Target, a bacterial DUF433 domain-containing protein: MESQPGVCGGEACIVRTRIPVWVLVQARRLNTSEADLLLAYPTLRAEDLANAWAYHRSHPEEIERQIQANEAA

Starting nanobody: QVQLVETGGGLVQTGGSLRLSCKASGRNGILITMGWFRQAPGKERDFVAKIGLATGRITYADSVKGRFTISRDNASNMVYLLMNNLKPEDTAVYYCAAEALVLTSSGGLKREEYWGQGTQVTVSS

This is the structural model for those sequences.
């Protein structure tokens, strides 16, 4: 059983870091590498990214809705 | 720190066209949107156009709809503004702007606005 991200203010997140999953997905759509993500967010670990990608694969509509809402704000 | 650099401004006659470019660089933020604002002498800075970088969703100010086109190239971190059918009232300094999420010292995320230095567009009658 893989760990899942927790919830931060109603959004799935890497709880230890409070980074929402949609933020990580946004970065990957903009061609930010995993190495660069780990540099930009020093509290992240590689396993956190793997968990985020697994969450995105199982919840694609939730993550897309969050990206759209945050780009519209 | 995100840095924005505009190019493509200049002098053009009424009815002419210009293409502005904005390159985003830097490592310490996740870009959300990029866009263009403009400021004429003695006026407030006005919104022109923005684009959502992940979705491609576009918003234009009413005064430029049908004449200006915003586009993006995520591979190069570039955003463009193609300005057609220019009028003297389009004369302004055009600023590239971006919203990004950056990590705070307290470990949270903060939306930050970044601005370029501006590029002058002058439309002569």

The site was largely helical, with nonpolar surface at target W22, V23, L30 and Y41 and polar groups at target Q26, N70 and E71. The nanobody's CDR1 lay against target Q26, CDR2 hydrogen-bonded to target E71, and CDR3 covered target W22, V23 and Y41.

Numbering is sequential along each chain, not by an antibody scheme, and residues belong to the binder unless marked as the target's. Every statement about binding here rests on scoring the interfaces of predicted structures, not on measurement. Each variant was compared with its parent, the best design up to that point.

The first variant changed T to K at position 55 in CDR2, where threonine touched target Q68 and hydrogen-bonded to target E71. It ranked far lower than the parent. No reliable binding pose emerged. Lysine might seem a natural partner for glutamate, but its long, flexible chain probably could not replace a short, well-placed hydroxyl.

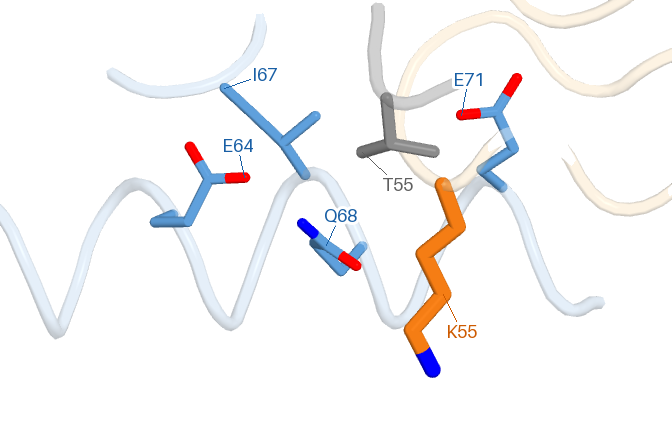
T to K at position 55 near target Q68 and E71, with the old side chain gray, the new one orange and target residues blue. Here and below, any dashes link polar atoms that lie close in one sampled model; the discussion ignores those that don't recur across predictions.

Three mutations came together next: L to F at position 31, A to P at position 54 and L to G at position 101. The backbones of L31 and A54 had bonded to target Q26 and E71, respectively, while L101 rested on target W22 and V23. The calculation strongly disfavored this variant and could not place it with confidence. Proline lacks a backbone NH and glycine offers no side chain for packing, so either may have contributed.

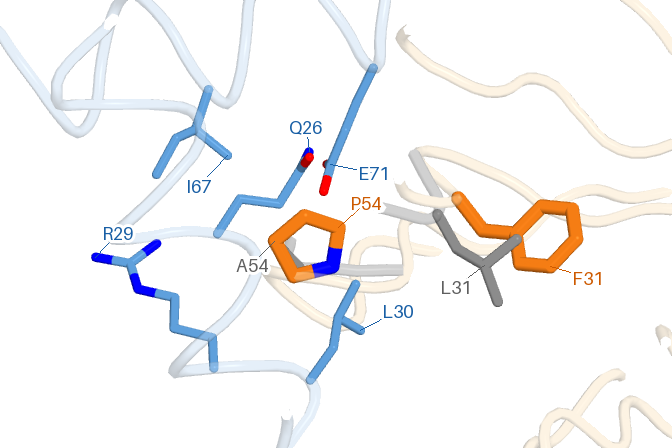
A to P at position 54 and L to F at position 31, with target Q26, R29 and E71.

A to V at position 54 was tried alone, replacing an alanine that lay against target R29. The variant ranked higher and became the parent. Valine kept the backbone bond to target E71 and extended its packing to target Q26, L30 and I67, suggesting that it filled space alanine had left empty. Elsewhere, R27 gained a salt bridge with target D36.

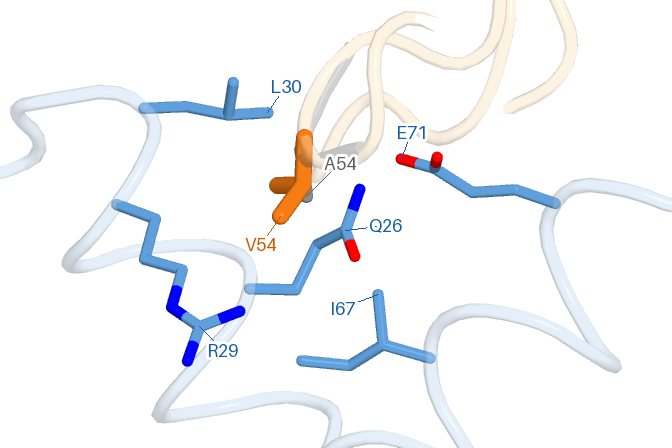
A to V at position 54 among target Q26, R29, L30 and I67.

G to K at position 52 added a side chain where glycine had only grazed target E71. This was a predicted loss. Lysine packed against that glutamate, but CDR1 contacts shifted toward target L37, L39 and A40, while I30 and L31 lost target Q26 and I32 lost target W22. The added bulk may have displaced the neighboring loop.

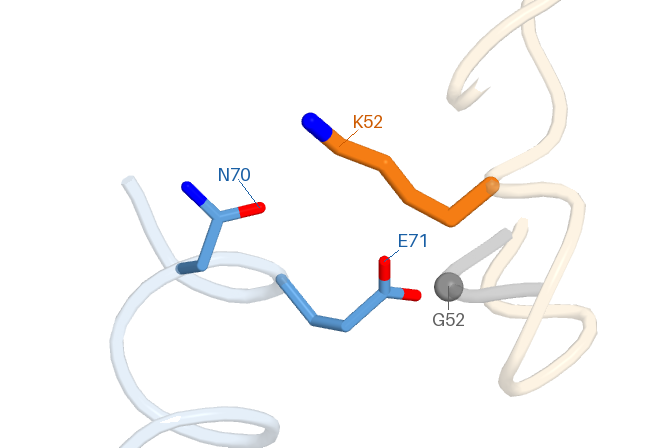
G to K at position 52 beside target N70 and E71.

I to M at position 30 was paired with G to L at position 107. I30 sat among target V23, Q26, A27 and Y41, whereas G107 just brushed target T17. The pair underperformed badly in silico. Methionine retained only target Y41, leucine found no lasting partner, and the R27 salt bridge disappeared. Poorer packing at position 30 is a plausible cause, though it was not isolated.

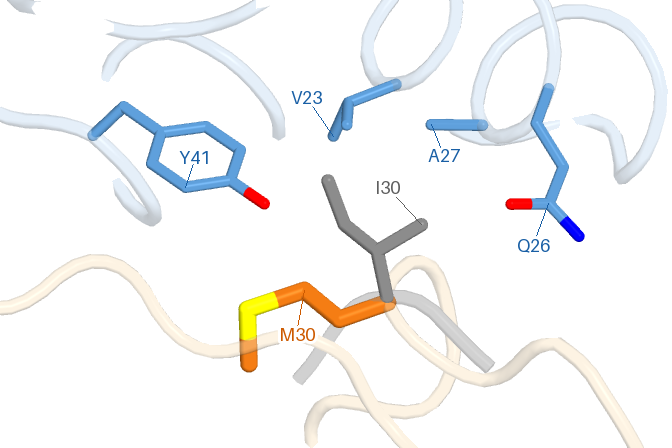
I to M at position 30 with target V23, Q26, A27 and Y41.

Another variant combined T to L at position 55, the threonine bonded to target E71, with L to V at position 103, which rested on target Y41. It was predicted to bind much more weakly, and its pose was uncertain. Leucine, like lysine earlier, removed the hydroxyl at position 55, although the shorter reach of V103 could also have mattered.

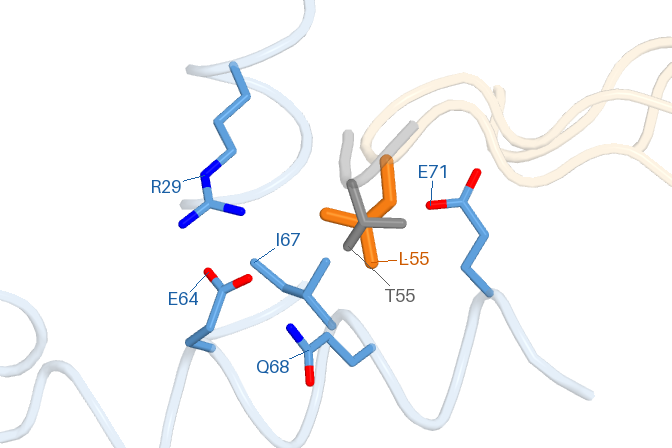
T to L at position 55 near target I67, Q68 and E71.

L to D at position 31, L to Y at position 53 and R to V at position 111 followed. The L31 backbone had bonded to target Q26, L53 had leaned on target L30, and R111 had bonded to the backbone of target N70. The predicted loss was large. With no dependable pose to inspect, the new charge in CDR1 and the bulky ring in CDR2 were only suspects.

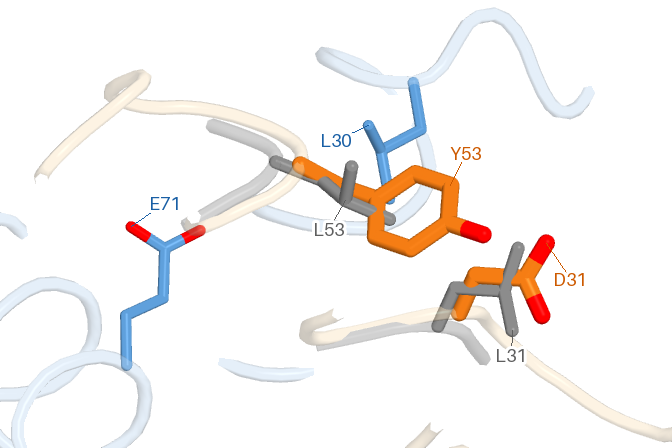
L to Y at position 53 and L to D at position 31, with target L30 and E71.

The next variant carried I to P at position 32, G to S at position 56 and L to R at position 101. I32 had touched target W22, Q26 and E71, G56 had skimmed target E71, and L101 had covered target W22 and V23. It ranked far below the parent. Proline kept only target Q26, and L31 lost its bond to that residue. R101 gained a backbone bond to target Y41 but left target V23. A distorted CDR1 and a charge on nonpolar surface could each have been costly.

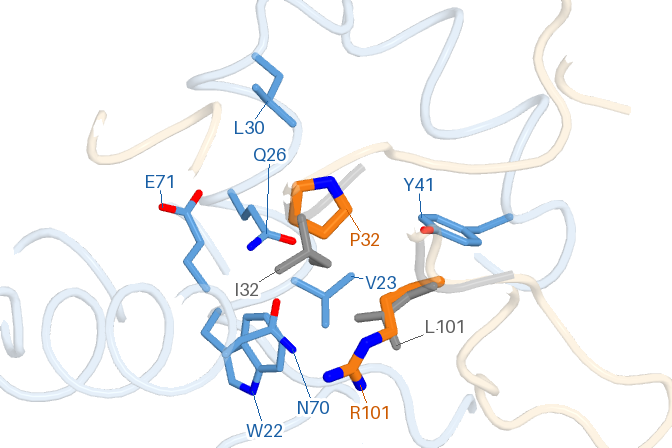
I to P at position 32 and L to R at position 101, with target W22, V23, Q26 and Y41.

K to F at position 50 and G to R at position 52 replaced residues that made only glancing contact around target E71. The variant was heavily disfavored by the calculation. Phenylalanine made no stable contact, and although arginine bonded to the backbone of target E71, CDR1 lost contacts with target W22 and Q26. Lysine had done likewise, suggesting that long side chains at position 52 disturb CDR1.

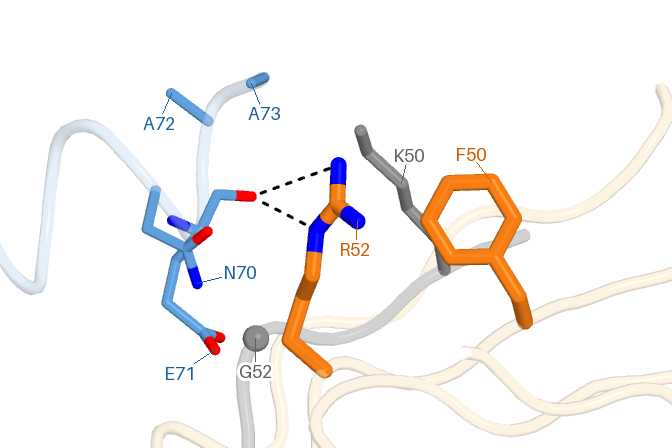
G to R at position 52 and K to F at position 50, with target E71, A72 and A73.

V to T at position 54 came with L to Y at position 103. The valine had nestled among target Q26, R29, L30 and I67, and the leucine against target Y41. Predicted binding was much weaker, with no trustworthy pose. Threonine has nearly the shape of valine, so its polarity may have been a poor fit, but the tyrosine could equally have been responsible.

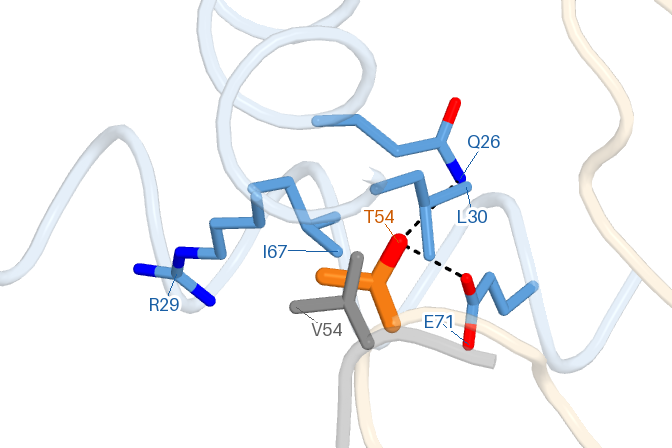
V to T at position 54 among target Q26, R29, L30 and I67.

G to P at position 52, G to S at position 56 and L to V at position 101 altered two glycines on the fringe of target E71 and the leucine over target W22 and V23. This combination ranked far lower and gave no convincing complex. CDR2 may need the backbone freedom of glycine, and valine may have been too short.

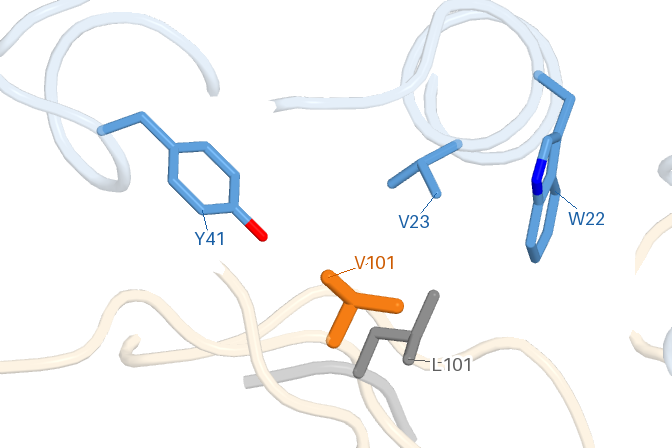
L to V at position 101 with target W22, V23 and Y41.

R to S at position 111 replaced the arginine bonded to the backbone of target N70. The ranking was essentially unchanged, and the parent was kept. Serine had no consistent partner and L109 lost target Y41, so both contacts appeared dispensable in this setting.

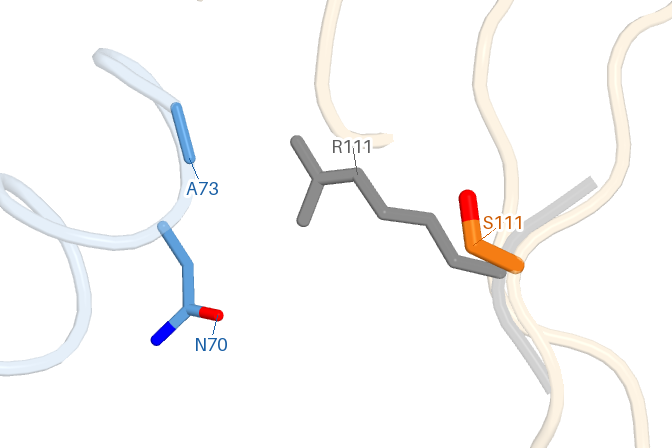
R to S at position 111 near target N70 and A73.

I to L at position 32 and L to I at position 103 exchanged isomers. I32 had contacted target W22, Q26 and E71, and L103 target Y41. The variant outperformed the parent in silico, and both mutations were carried forward. L32 kept target W22 and Q26, I103 added target I19, and L109 moved from target V23 and Y41 to target P20. Different branching presumably improved the fit, though neither mutation can be credited alone.

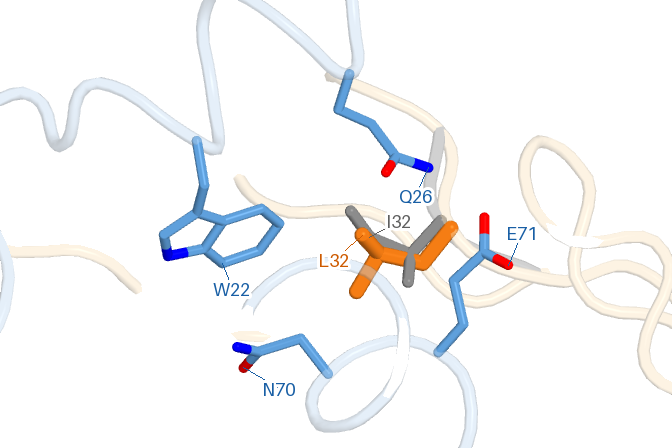
I to L at position 32 with target W22, Q26 and E71.

L to I at position 53, V to Y at position 54 and R to N at position 111 were then combined. L53 and V54 both lay on target L30, and R111 bonded to target N70. The result was a large predicted loss without a settled pose. Tyrosine may have been too big for the space valine filled, or branching at position 53 may have strained the loop.

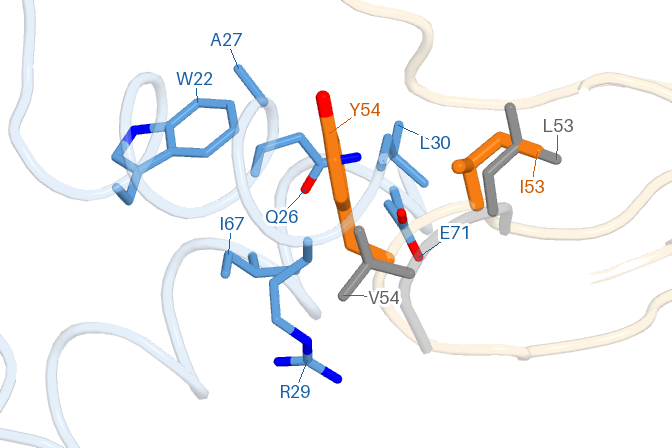
V to Y at position 54 and L to I at position 53, laid onto the parent's pose, with target R29, L30 and I67.

Another set comprised I to V at position 30, V to T at position 54 and G to S at position 107. I30 and V54 both packed around target Q26, while G107 lightly touched target T17 and R18. The calculation strongly disfavored it, leaving the binding mode unresolved. Threonine at position 54 had now appeared in two poorly ranked variants, consistent with a nonpolar preference there, though neither tested it alone.

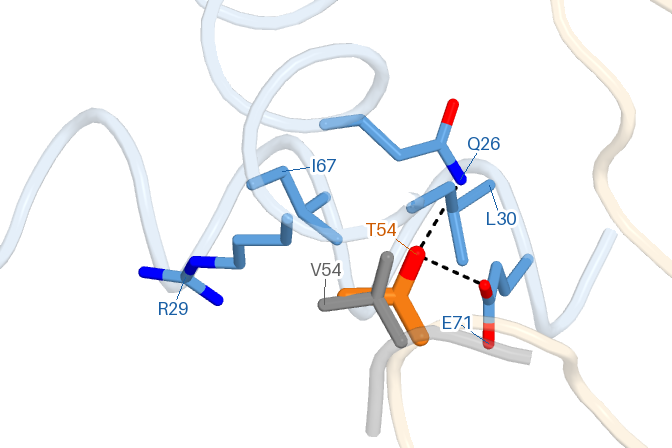
V to T at position 54 with target Q26, L30, I67 and E71.

L to V at position 32 and R to K at position 111 shortened the residue on target W22 and Q26 and the one bonded to target N70. The variant ranked much lower. Lysine kept the bond to the backbone of target N70, but valine touched only target E71. Since serine had been tolerated at position 111, lost packing at position 32 was the likelier cause.

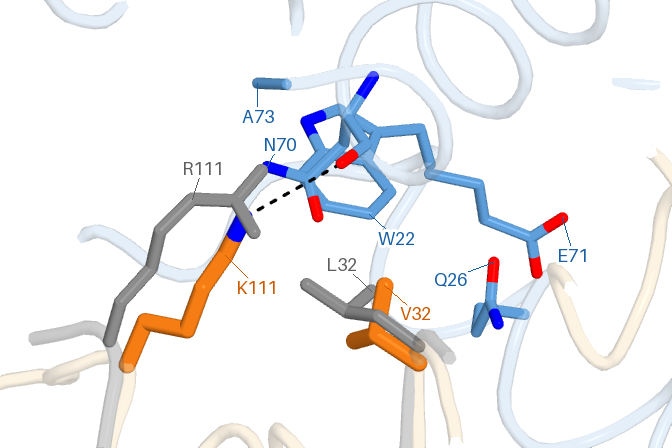
L to V at position 32 and R to K at position 111, with target W22, Q26, N70 and E71.

L to M at position 32, again the leucine on target W22 and Q26, accompanied G to N at position 52, at the edge of target E71. This pair underperformed by a wide margin in silico. No reliable contacts were available to explain it, although the result matched the other variants that replaced G52.

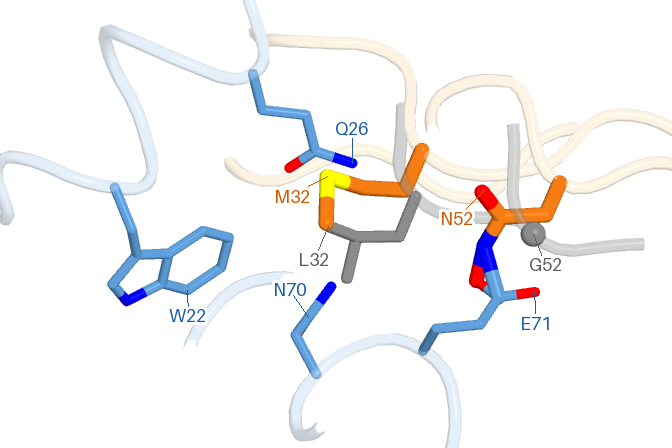
L to M at position 32 and G to N at position 52, with target W22, Q26 and E71.

L to N at position 53 changed a residue that packed against target L30 and made a backbone bond to target E71. It was predicted to bind far more weakly and could not be placed reliably. Asparagine is close to leucine in size but polar, which suggests that the nonpolar contact mattered.

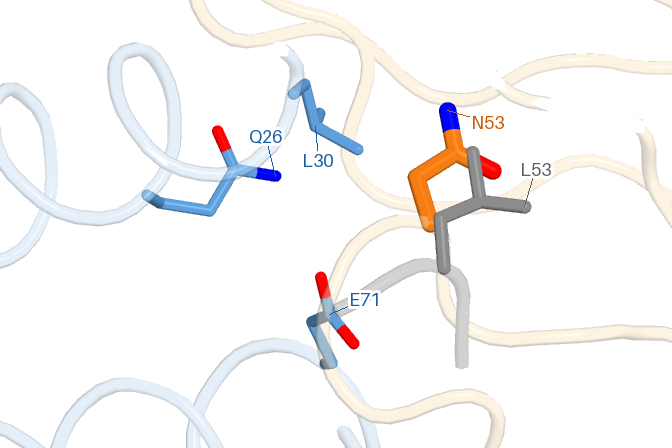
L to N at position 53 near target Q26, L30 and E71.

I to Q at position 30, I to F at position 103 and L to V at position 109 were made together. I30 had touched target V23, Q26, A27 and Y41, I103 target I19 and Y41, and L109 target P20. The variant ranked higher and was kept. Q30 stayed against target A27 and hydrogen-bonded to target Q26, Y41 and the V23 backbone. F103 extended to target P42 and T43, V109 met target I19 and Y41, and S106 gained a backbone bond to target R18. A well-partnered amide and broader ring packing may both have helped, but their shares could not be separated.

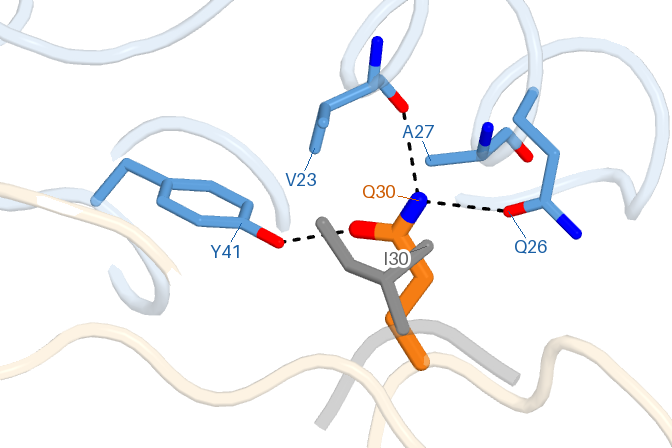
I to Q at position 30 with target V23, Q26, A27 and Y41.

That variant, carrying Q30, L32, V54, F103 and V109, was the best overall. It ranked far higher than the starting nanobody, and its interface was predicted with confidence.

Final design: QVQLVETGGGLVQTGGSLRLSCKASGRNGQLLTMGWFRQAPGKERDFVAKIGLVTGRITYADSVKGRFTISRDNASNMVYLLMNNLKPEDTAVYYCAAEALVFTSSGGVKREEYWGQGTQVTVSS

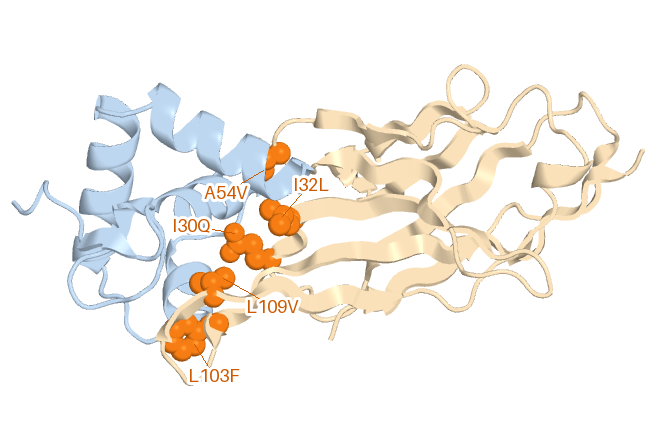
The final complex, with the target pale blue, the binder pale orange and side chains that differ from the start as orange spheres.

Against this target, the predictions favored a CDR2 that holds target E71 through backbone bonds and the T55 hydroxyl, with leucine at position 53 on target L30 and a compact nonpolar residue at position 54. Valine there was the only gain traced to a single mutation. They also favored leucine at positions 32 and 101 over target W22 and, as a set, glutamine at position 30 bonding around target Q26, with phenylalanine at 103 and valine at 109 on target I19 and Y41. Arginine at position 111 appeared optional.

The calculation disfavored lysine at positions 52 and 55, despite the nearby glutamate, and asparagine at position 53. Combined variants argued more tentatively against any replacement of G52, against proline, threonine or tyrosine at position 54, and against shorter side chains at positions 32 and 101. New contacts were not favored when they came at the expense of CDR1's hold on target W22 and Q26.